Fitting a helical minibinder to a putative cysteine dioxygenase

The site on this target, a putative cysteine dioxygenase, posed a problem of mixed chemistry. Leucine, valine and proline side chains lay beside glycine-containing loops with accessible backbone, and glutamates stood nearby. A binder had to cover nonpolar surface without stripping polar groups of water and leaving them unpartnered. All structures and effects on binding described here were computed, by predicting each complex and assessing its interface, and none was measured.

The target sequence was: MSIDLAPERSGSTTVERGSSGSAGAGTAVERGPAAYAAPGGTARPPLSPNALRRIVRDLAERPERWLHRVRLSAENRWYERLELAEDYEVWVISWLPGQSTGFHDHGGSRGAFTVALGELEELALAGPEHGLTVRRLSAGSERAFGPQYLHDVRNTAQGPAVTLHAYSPPLSEMSHYELRVGGLVKTSTEGAEQW

The starting minibinder, of 85 residues, was: MEELMKIFNEMIKFLAENYPPTPKKFAKFVKNTMKLLEKKGDKELYKQGKQGLKSIYKYLVKKYEKDNPELAEKLKKEVEPLLEI

Predicted starting complex, target first:
Amino acid sequence: MSIDLAPERSGSTTVERGSSGSAGAGTAVERGPAAYAAPGGTARPPLSPNALRRIVRDLAERPERWLHRVRLSAENRWYERLELAEDYEVWVISWLPGQSTGFHDHGGSRGAFTVALGELEELALAGPEHGLTVRRLSAGSERAFGPQYLHDVRNTAQGPAVTLHAYSPPLSEMSHYELRVGGLVKTSTEGAEQW
Amino acid sequence: MEELMKIFNEMIKFLAENYPPTPKKFAKFVKNTMKLLEKKGDKELYKQGKQGLKSIYKYLVKKYEKDNPELAEKLKKEVEPLLEI
């Protein structure tokens, strides 16, 4: 097993062959832009989804580093960036009952998240042959995914939820989709300057 | 929605300021919050507030089962009756 518990740039990844976590880990749908490259010198390779999963797992176990920053917002999910590095970033998100992301991609970034508090539901498109996958996530649940992953994350529970998210490279854009007869239809794109 | 926000904000604040709370301290917070919810008389708010407390409880139990199983058992004993679970 070549996977480290700490984040490493050269670490081996097994995300594309499945996860080392518990049941329910899925594979991302191969869609949309794949590559992100920073301008200038030598681009650093993105962290693997498994490395990102370890980052959020470790952070979830140290709530003194982020819990005091958490807020709630009635209008939309509340979110705040906890860390921005050259090759990855970390966000915390809170969710009141009824709040959701809607279907979206990650602009070619790989990602992982964990549910630190509460319960959420993840809807993902598993591919033309598999259709829509629904996953129920509780505290401690972890998801990791590749650069083309599309999903909708929803708080369908009665209580609040808090999640930690890591992306590599840092998010540059995010497209939003609506599920219609025939599949997902892109409806808008936001750039990172809007966050 | 304003009242739910206030109750959830108090839960987050409690957890942040007292992390990790002792079972006795968390049980006291649960008792006080449940009394407040009962006094408000709003059935939906009561259900949502109780679920928020359950979410914190599950978080703490999982943490303590990993770090200190004896404390996890004390937390379960002190708090589960208050949440009716």

The binder met the target mainly through two helices. Helix 1 ran along the target's Leu67, Val70, Leu72 and Leu96, while helix 3 crossed the target's Leu117 and its loop around Gln158. A script chose the mutations, and each mutant was made from, and compared with, the best design up to that point, here called the incumbent.

The first mutant, S55N/I56A, altered neighbouring residues in helix 3, where Ser55 had rested on the target's Leu117 and Ile56 had only grazed it. It was predicted to bind far more tightly than the starting design and became the incumbent. Asn55 kept the contact, reached the target's Gly118 and formed a hydrogen bond to the backbone of its Pro160, while Ala56 remained marginal. Elsewhere, the binder's Gln48 gained a hydrogen bond to target Gln158, and its Leu15 eased away from target Leu67. An amide long enough to reach the loop backbone was a plausible source of the gain, although the two mutations were not separated.

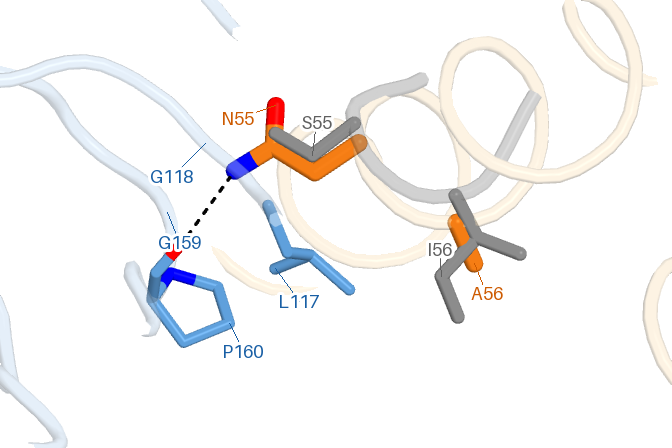
S55N/I56A, with old side chains in gray, new ones in orange, and the target's Leu117, Gly118, Gly159 and Pro160 in blue. These views use one predicted model apiece and draw its polar contacts as dashes; a bond that most other predictions lack is treated as absent in the text.

N55I/K62T replaced that asparagine together with Lys62, which lay further along helix 3 and now just brushed the target's Ala139 and Gly140. The modelled complex suggested that binding loosened greatly, and the incumbent stood. Ile55 lay against the target's Leu117, Gly118 and Gly159 but could not hydrogen bond to Pro160, and Thr62 made no lasting contact. The binder also lost the hydrogen bond from Gln48 and the contact of Gln51 with target Gly159. Polar interactions had apparently been given up for too little new packing.

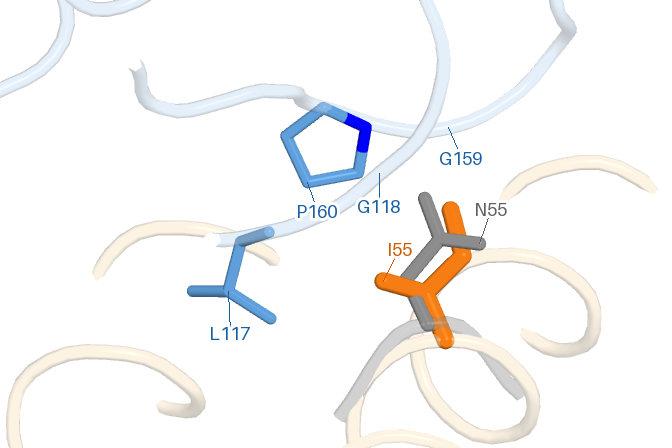
N55I beside the target's Leu117, Gly118, Gly159 and Pro160.

Q51L/N55E changed Asn55 along with Gln51, which sat one turn earlier against the target's Gln158 and Gly159. Predicted affinity decreased sharply relative to the incumbent, and the mutant was discarded. Leu51 retained only Gln158, while Glu55 touched the target's Gly118 and came close to its Glu119. The binder shifted as a whole, losing contacts made by Met5, Phe8 and Lys47. Repulsion between the two carboxylates was a likely contributor, though the leucine may have shared the blame.

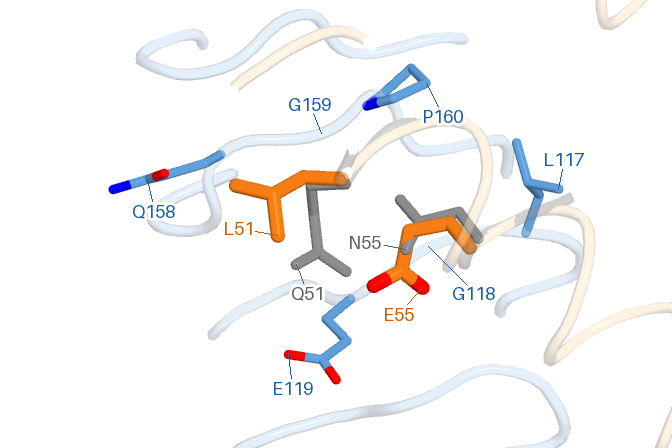
Q51L/N55E with target residues Leu117 to Glu119 and Gln158 to Pro160.

M5I lay near the start of helix 1, where methionine had spread over the target's Leu72, Ser73, Ala74 and Leu96. For this mutant, binding was predicted to improve, and it became the incumbent. Ile5 touched only Ala74 and Leu96, so the contacts did not explain the gain. One possibility was that methionine, being long and flexible, had paid more for being held in place than its contacts returned.

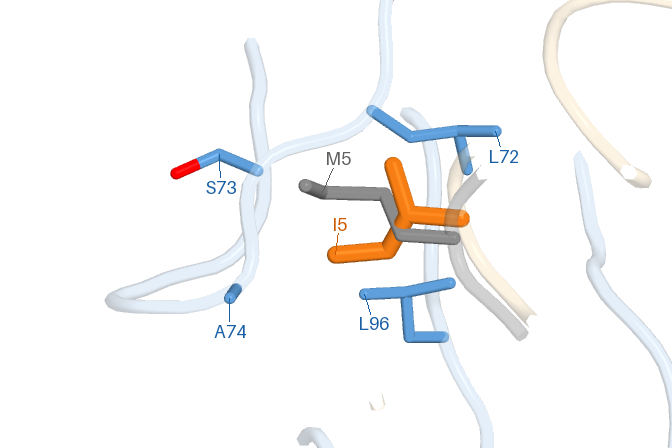
M5I among the target's Leu72, Ser73, Ala74 and Leu96.

L15Y/E44N combined a mutation in helix 1, where Leu15 lightly touched the target's Leu67 and Leu117, with one in helix 3, where Glu44 skimmed its Gln158. Computed affinity sank far below that of the incumbent, which was retained. The binder could no longer be placed reliably on the target, so no new contacts could be assigned. A bulky tyrosine may have disturbed the seating of the helices, but this remained conjecture.

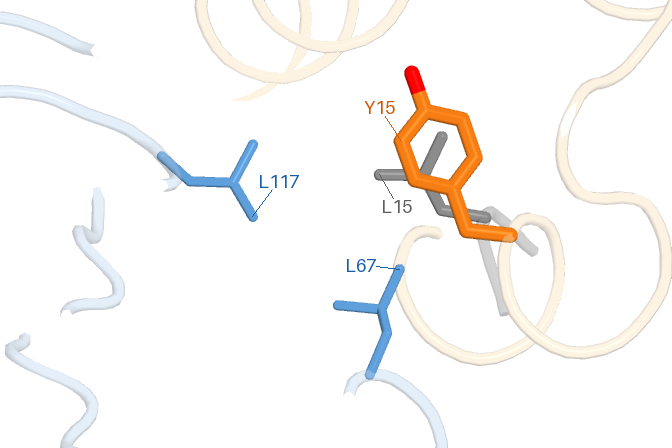
L15Y shown with the target's Leu67 and Leu117.

E44I changed only the glutamate at the fringe of the target's Gln158. The prediction marked it as probably neutral for affinity, and it was not carried forward. Ile44 found no stable contact with the target. The charge thus seemed dispensable, which cast suspicion on the tyrosine in the preceding mutant without clearing the asparagine.

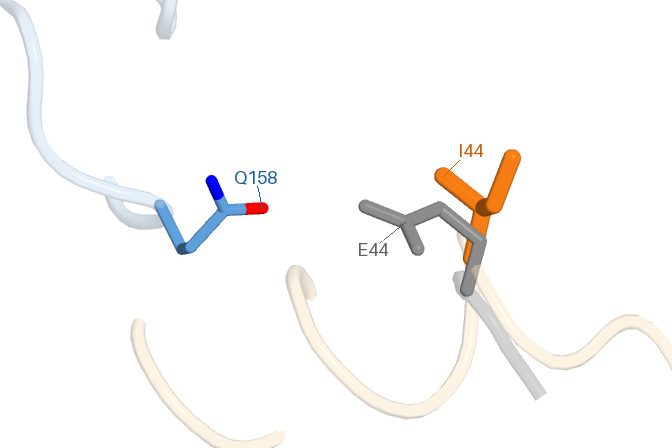
E44I near the target's Gln158.

In F8V/Q48Y, the residues replaced were Phe8 of helix 1, which spanned the target's Leu72, Leu96, Gly159 and Pro160, and Gln48 of helix 3, which leaned on and hydrogen bonded to its Gln158. The mutant was predicted to bind far more loosely and was rejected. Val8 reached only Leu72 and Pro160, and Tyr48 lay against the target's Pro97 and Gln158 without the hydrogen bond. A new contact between binder Ile5 and target Leu72 did not compensate. Valine was probably too small to bridge these loops as the ring had, although the effect of Q48Y could not be separated.

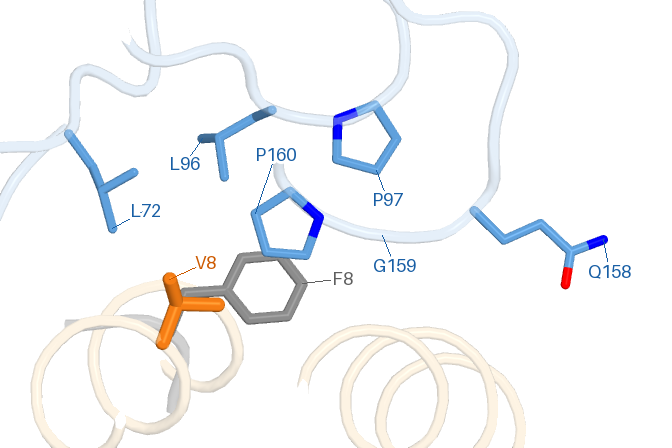
F8V with the target's Leu72, Leu96, Pro97 and Gln158 to Pro160.

E2K/Y59F reversed the charge of Glu2, a helix 1 residue with no regular partner on the target, and removed the hydroxyl from Tyr59 of helix 3, which in the incumbent rested on target Pro63. The modelled complex suggested tighter binding, and both mutations passed into the new incumbent. Phe59 kept Pro63 and added the target's Leu67, Ala116 and Leu117, while Lys2 still had no partner. The binder's Asn9 gained packing and a backbone hydrogen bond at target Leu72, and its Lys58 lost a salt bridge to target Glu119. Without a hydroxyl to keep solvated, the ring could presumably settle among nonpolar side chains, though an indirect contribution from Lys2 was not excluded.

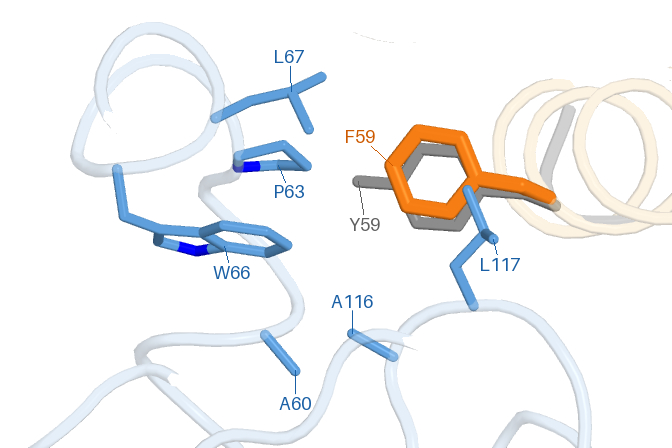
Y59F with target residues including Pro63, Trp66, Leu67, Ala116 and Leu117.

I5F/Q48H put rings in place of Ile5, which touched the target's Ala74 and Leu96, and Gln48, the hydrogen-bonding partner of its Gln158. It was predicted to bind much like the incumbent and was not adopted. Phe5 added the target's Leu72 and Ser73, and His48 met its Pro97 and Gln158 without a hydrogen bond. The binder's Met11 and Tyr19 gained contacts, its Ile12 moved from target Leu67 to Leu72, and its Asn9 lost hold of Leu72. These gains and losses seemed to cancel.

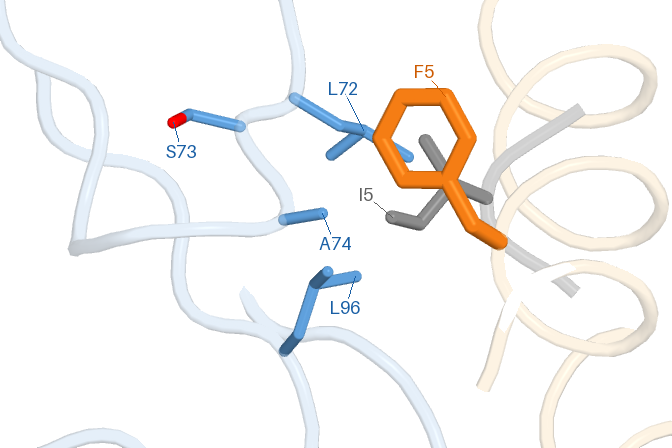
I5F against the target's Leu72, Ser73, Ala74 and Leu96.

I5E/K62N placed a carboxylate where Ile5 had met the target's Ala74 and Leu96, and replaced Lys62 at the edge of its Ala139 and Gly140. Computed affinity roughly matched that of the incumbent, which stayed. Glu5 lay along the target's Ser73 and Ala74, hydrogen bonding to the backbone of the latter, and Asn62 scarcely reached Ala139. The binder's Met1 and Leu4 picked up target Ala74 and Pro97, respectively. Position 5 appeared open enough to water for a polar contact to stand in for a nonpolar one.

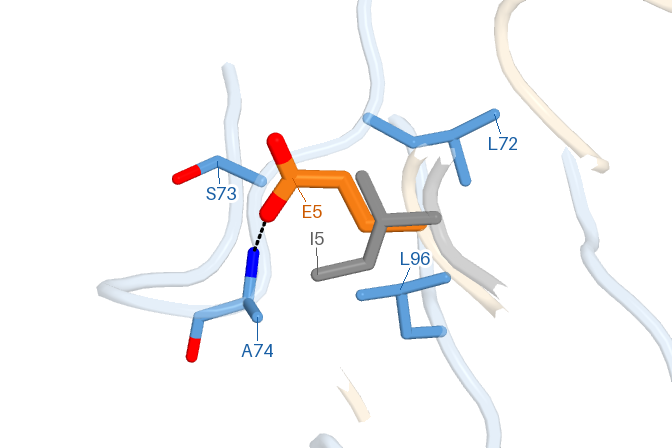
I5E with the target's Leu72, Ser73, Ala74 and Leu96.

Q48K/K62G removed both the amide bonded to target Gln158 and the side chain that grazed target Ala139 and Gly140. For this mutant, binding was expected to persist about unchanged, and neither mutation was kept. Lys48 still lay against Gln158 but made no hydrogen bond, and Gly62 had no consistent contact. The binder's Ile12 and Phe59 lost target Leu67 and Ala116, respectively. Neither Gln48 nor Lys62 therefore looked essential, which pointed indirectly to F8V and N55I as the costlier halves of their pairs.

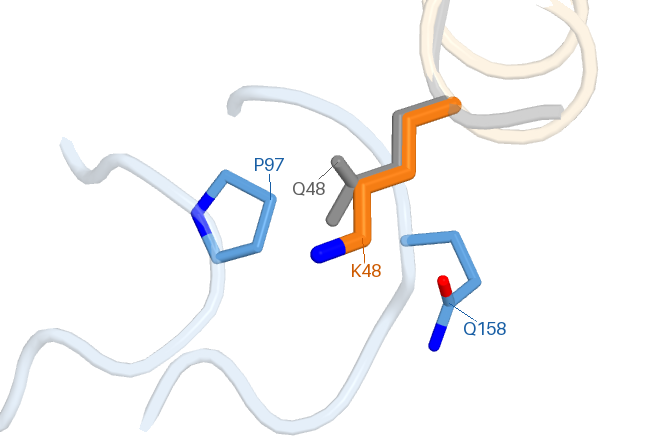
Q48K beside the target's Pro97 and Gln158.

A16K lengthened a small helix 1 residue that sat against the target's Leu67 and His68. Predicted affinity stayed about level with the incumbent, so alanine was retained. Lys16 kept both contacts and hydrogen bonded to the backbone of target Val70. The binder's Tyr19 met target Leu67 and its Lys58 regained the salt bridge, but its Ile12 again moved from Leu67 to Leu72 as Asn9 let go. One backbone hydrogen bond had seemingly been traded for another.

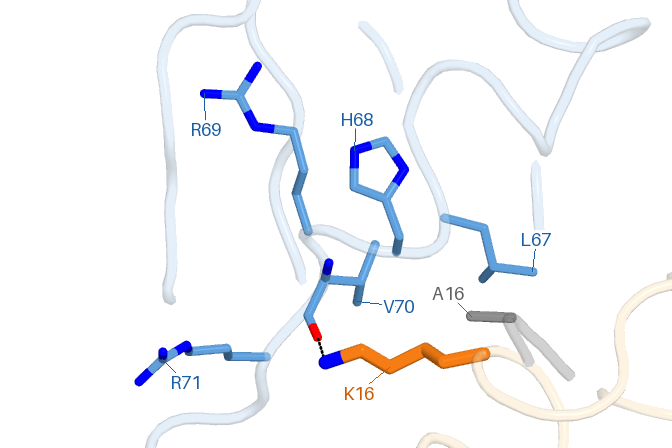
A16K alongside target residues Leu67 to Arg71.

N55F substituted an aromatic ring for the amide that touched the target's Leu117 and Gly118 and bonded to its Pro160 backbone. The prediction indicated little or no effect on affinity, and the incumbent was kept. Phe55 lost the hydrogen bond and Leu117 but covered the target's Gly118, Glu119, Ala157, Gly159 and Pro160. Glycines leave backbone open to a flat ring, and this broad packing probably repaid the lost bond in a way that the smaller, branched isoleucine had not.

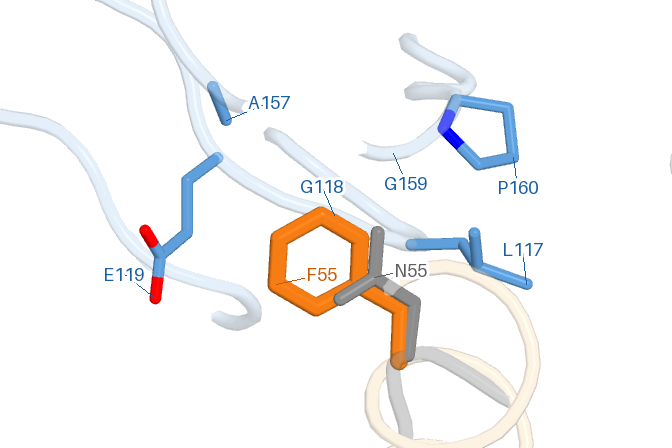
N55F with the target's Leu117 to Glu119, Ala157, Gly159 and Pro160.

N55K exchanged the same asparagine, and its bond to target Pro160, for a long cationic side chain. The mutant was predicted to bind more loosely and was set aside. Lys55 touched the target's Gly118 and Gly159 and formed a salt bridge with its Glu119. However, the Pro160 bond was gone, as were the packing of binder Lys47 and the hydrogen bond of Gln48 at target Gln158, and the contact of binder Ile12 with target Leu67. A salt bridge competing with water was probably worth less than what it displaced.

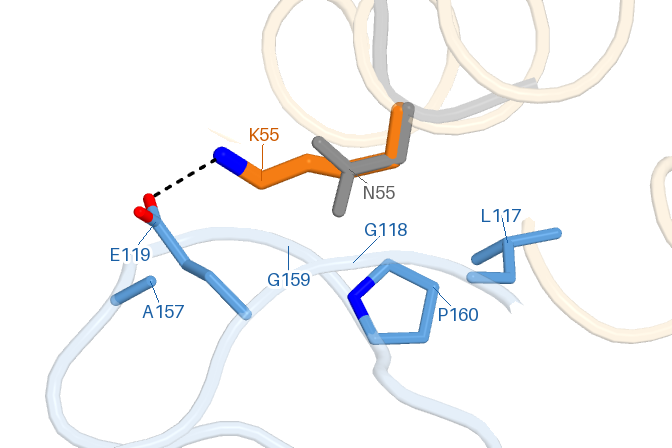
N55K with the target's Leu117 to Glu119, Ala157, Gly159 and Pro160.

E78F lay in helix 4, where Glu78 made no sustained contact with the target. The modelled complex suggested essentially unchanged binding, and the mutation was dropped. Phe78 was equally unengaged, presumably because it lay too far from the interface.

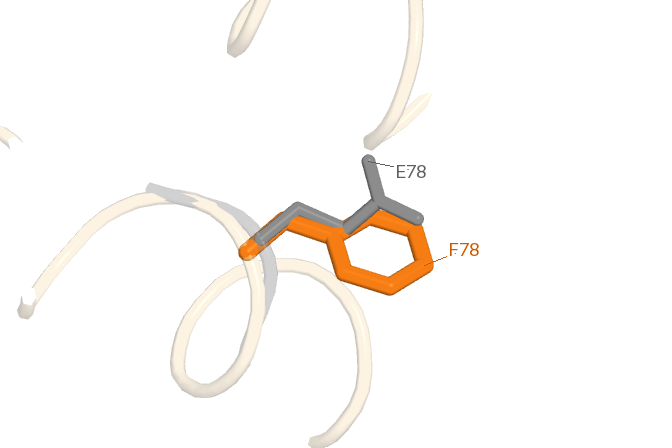
E78F, with no target residue near enough to be drawn.

I5L moved the branch point of the side chain that rested on the target's Ala74 and Leu96. Predicted affinity was comparable to that of the incumbent, and isoleucine remained. Leu5 kept Leu96 and exchanged Ala74 for the target's Leu72 and Ser73, while binder Ile12 lost target Leu67. This patch seemed to accept several arrangements about equally.

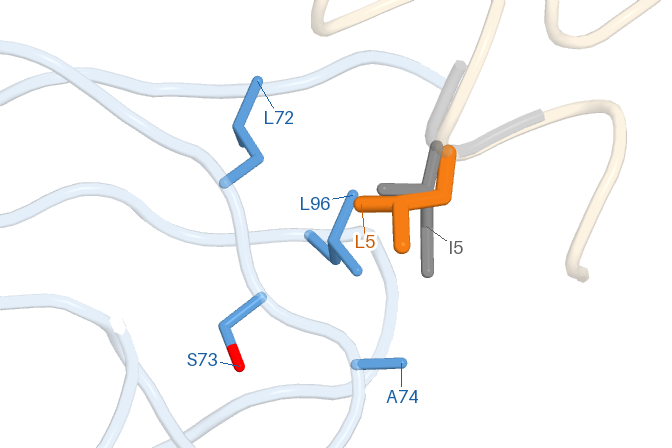
I5L among the target's Leu72, Ser73, Ala74 and Leu96.

The best design overall was therefore E2K/M5I/S55N/I56A/Y59F. Its interface was modelled with confidence, and it was predicted to bind far better than the starting design.

Its sequence was: MKELIKIFNEMIKFLAENYPPTPKKFAKFVKNTMKLLEKKGDKELYKQGKQGLKNAYKFLVKKYEKDNPELAEKLKKEVEPLLEI

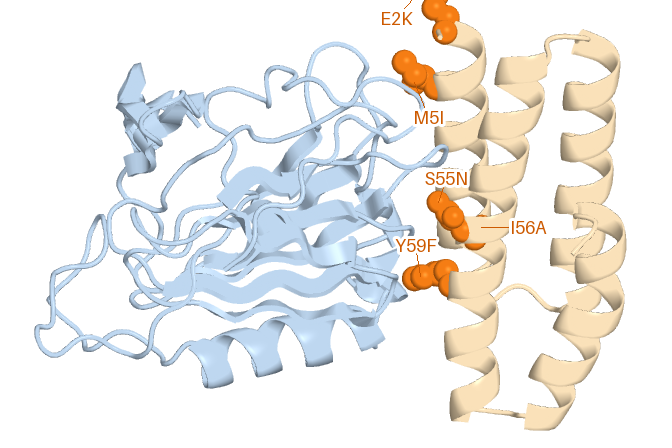
The final complex, with the target in pale blue, the binder in pale orange, and the side chains of E2K/M5I/S55N/I56A/Y59F as orange spheres.

Taken together, the predictions favoured a binder with two nonpolar anchors, Phe8 across the target's Leu96, Pro97, Gly159 and Pro160, and Phe59 among its Pro63, Leu67, Ala116 and Leu117, although the evidence for each came from paired mutations. The binder's Ile12, Ala16 and Tyr19 extended this packing, its Lys47, Gln48 and Gln51 surrounded target Gln158, and its Asn9 and Lys66 made polar links to target Leu72 and Glu61. Binder position 55 was selective, being best served by an asparagine that reached the Pro160 backbone or a phenylalanine that covered the adjoining loops. Position 5 favoured isoleucine or leucine over methionine and accepted other residues in paired mutants, while positions 16, 48, 62 and 78 tolerated changes without benefit, as did position 44 with isoleucine.

The predictions disfavoured lysine at position 55 and, with the caution owed to paired mutations, glutamate or isoleucine there, a small residue at position 8 and tyrosine at position 15. An added contact or salt bridge was not sufficient in itself. What the models favoured was a side chain that fitted its patch of the target while leaving the neighbouring interactions largely intact.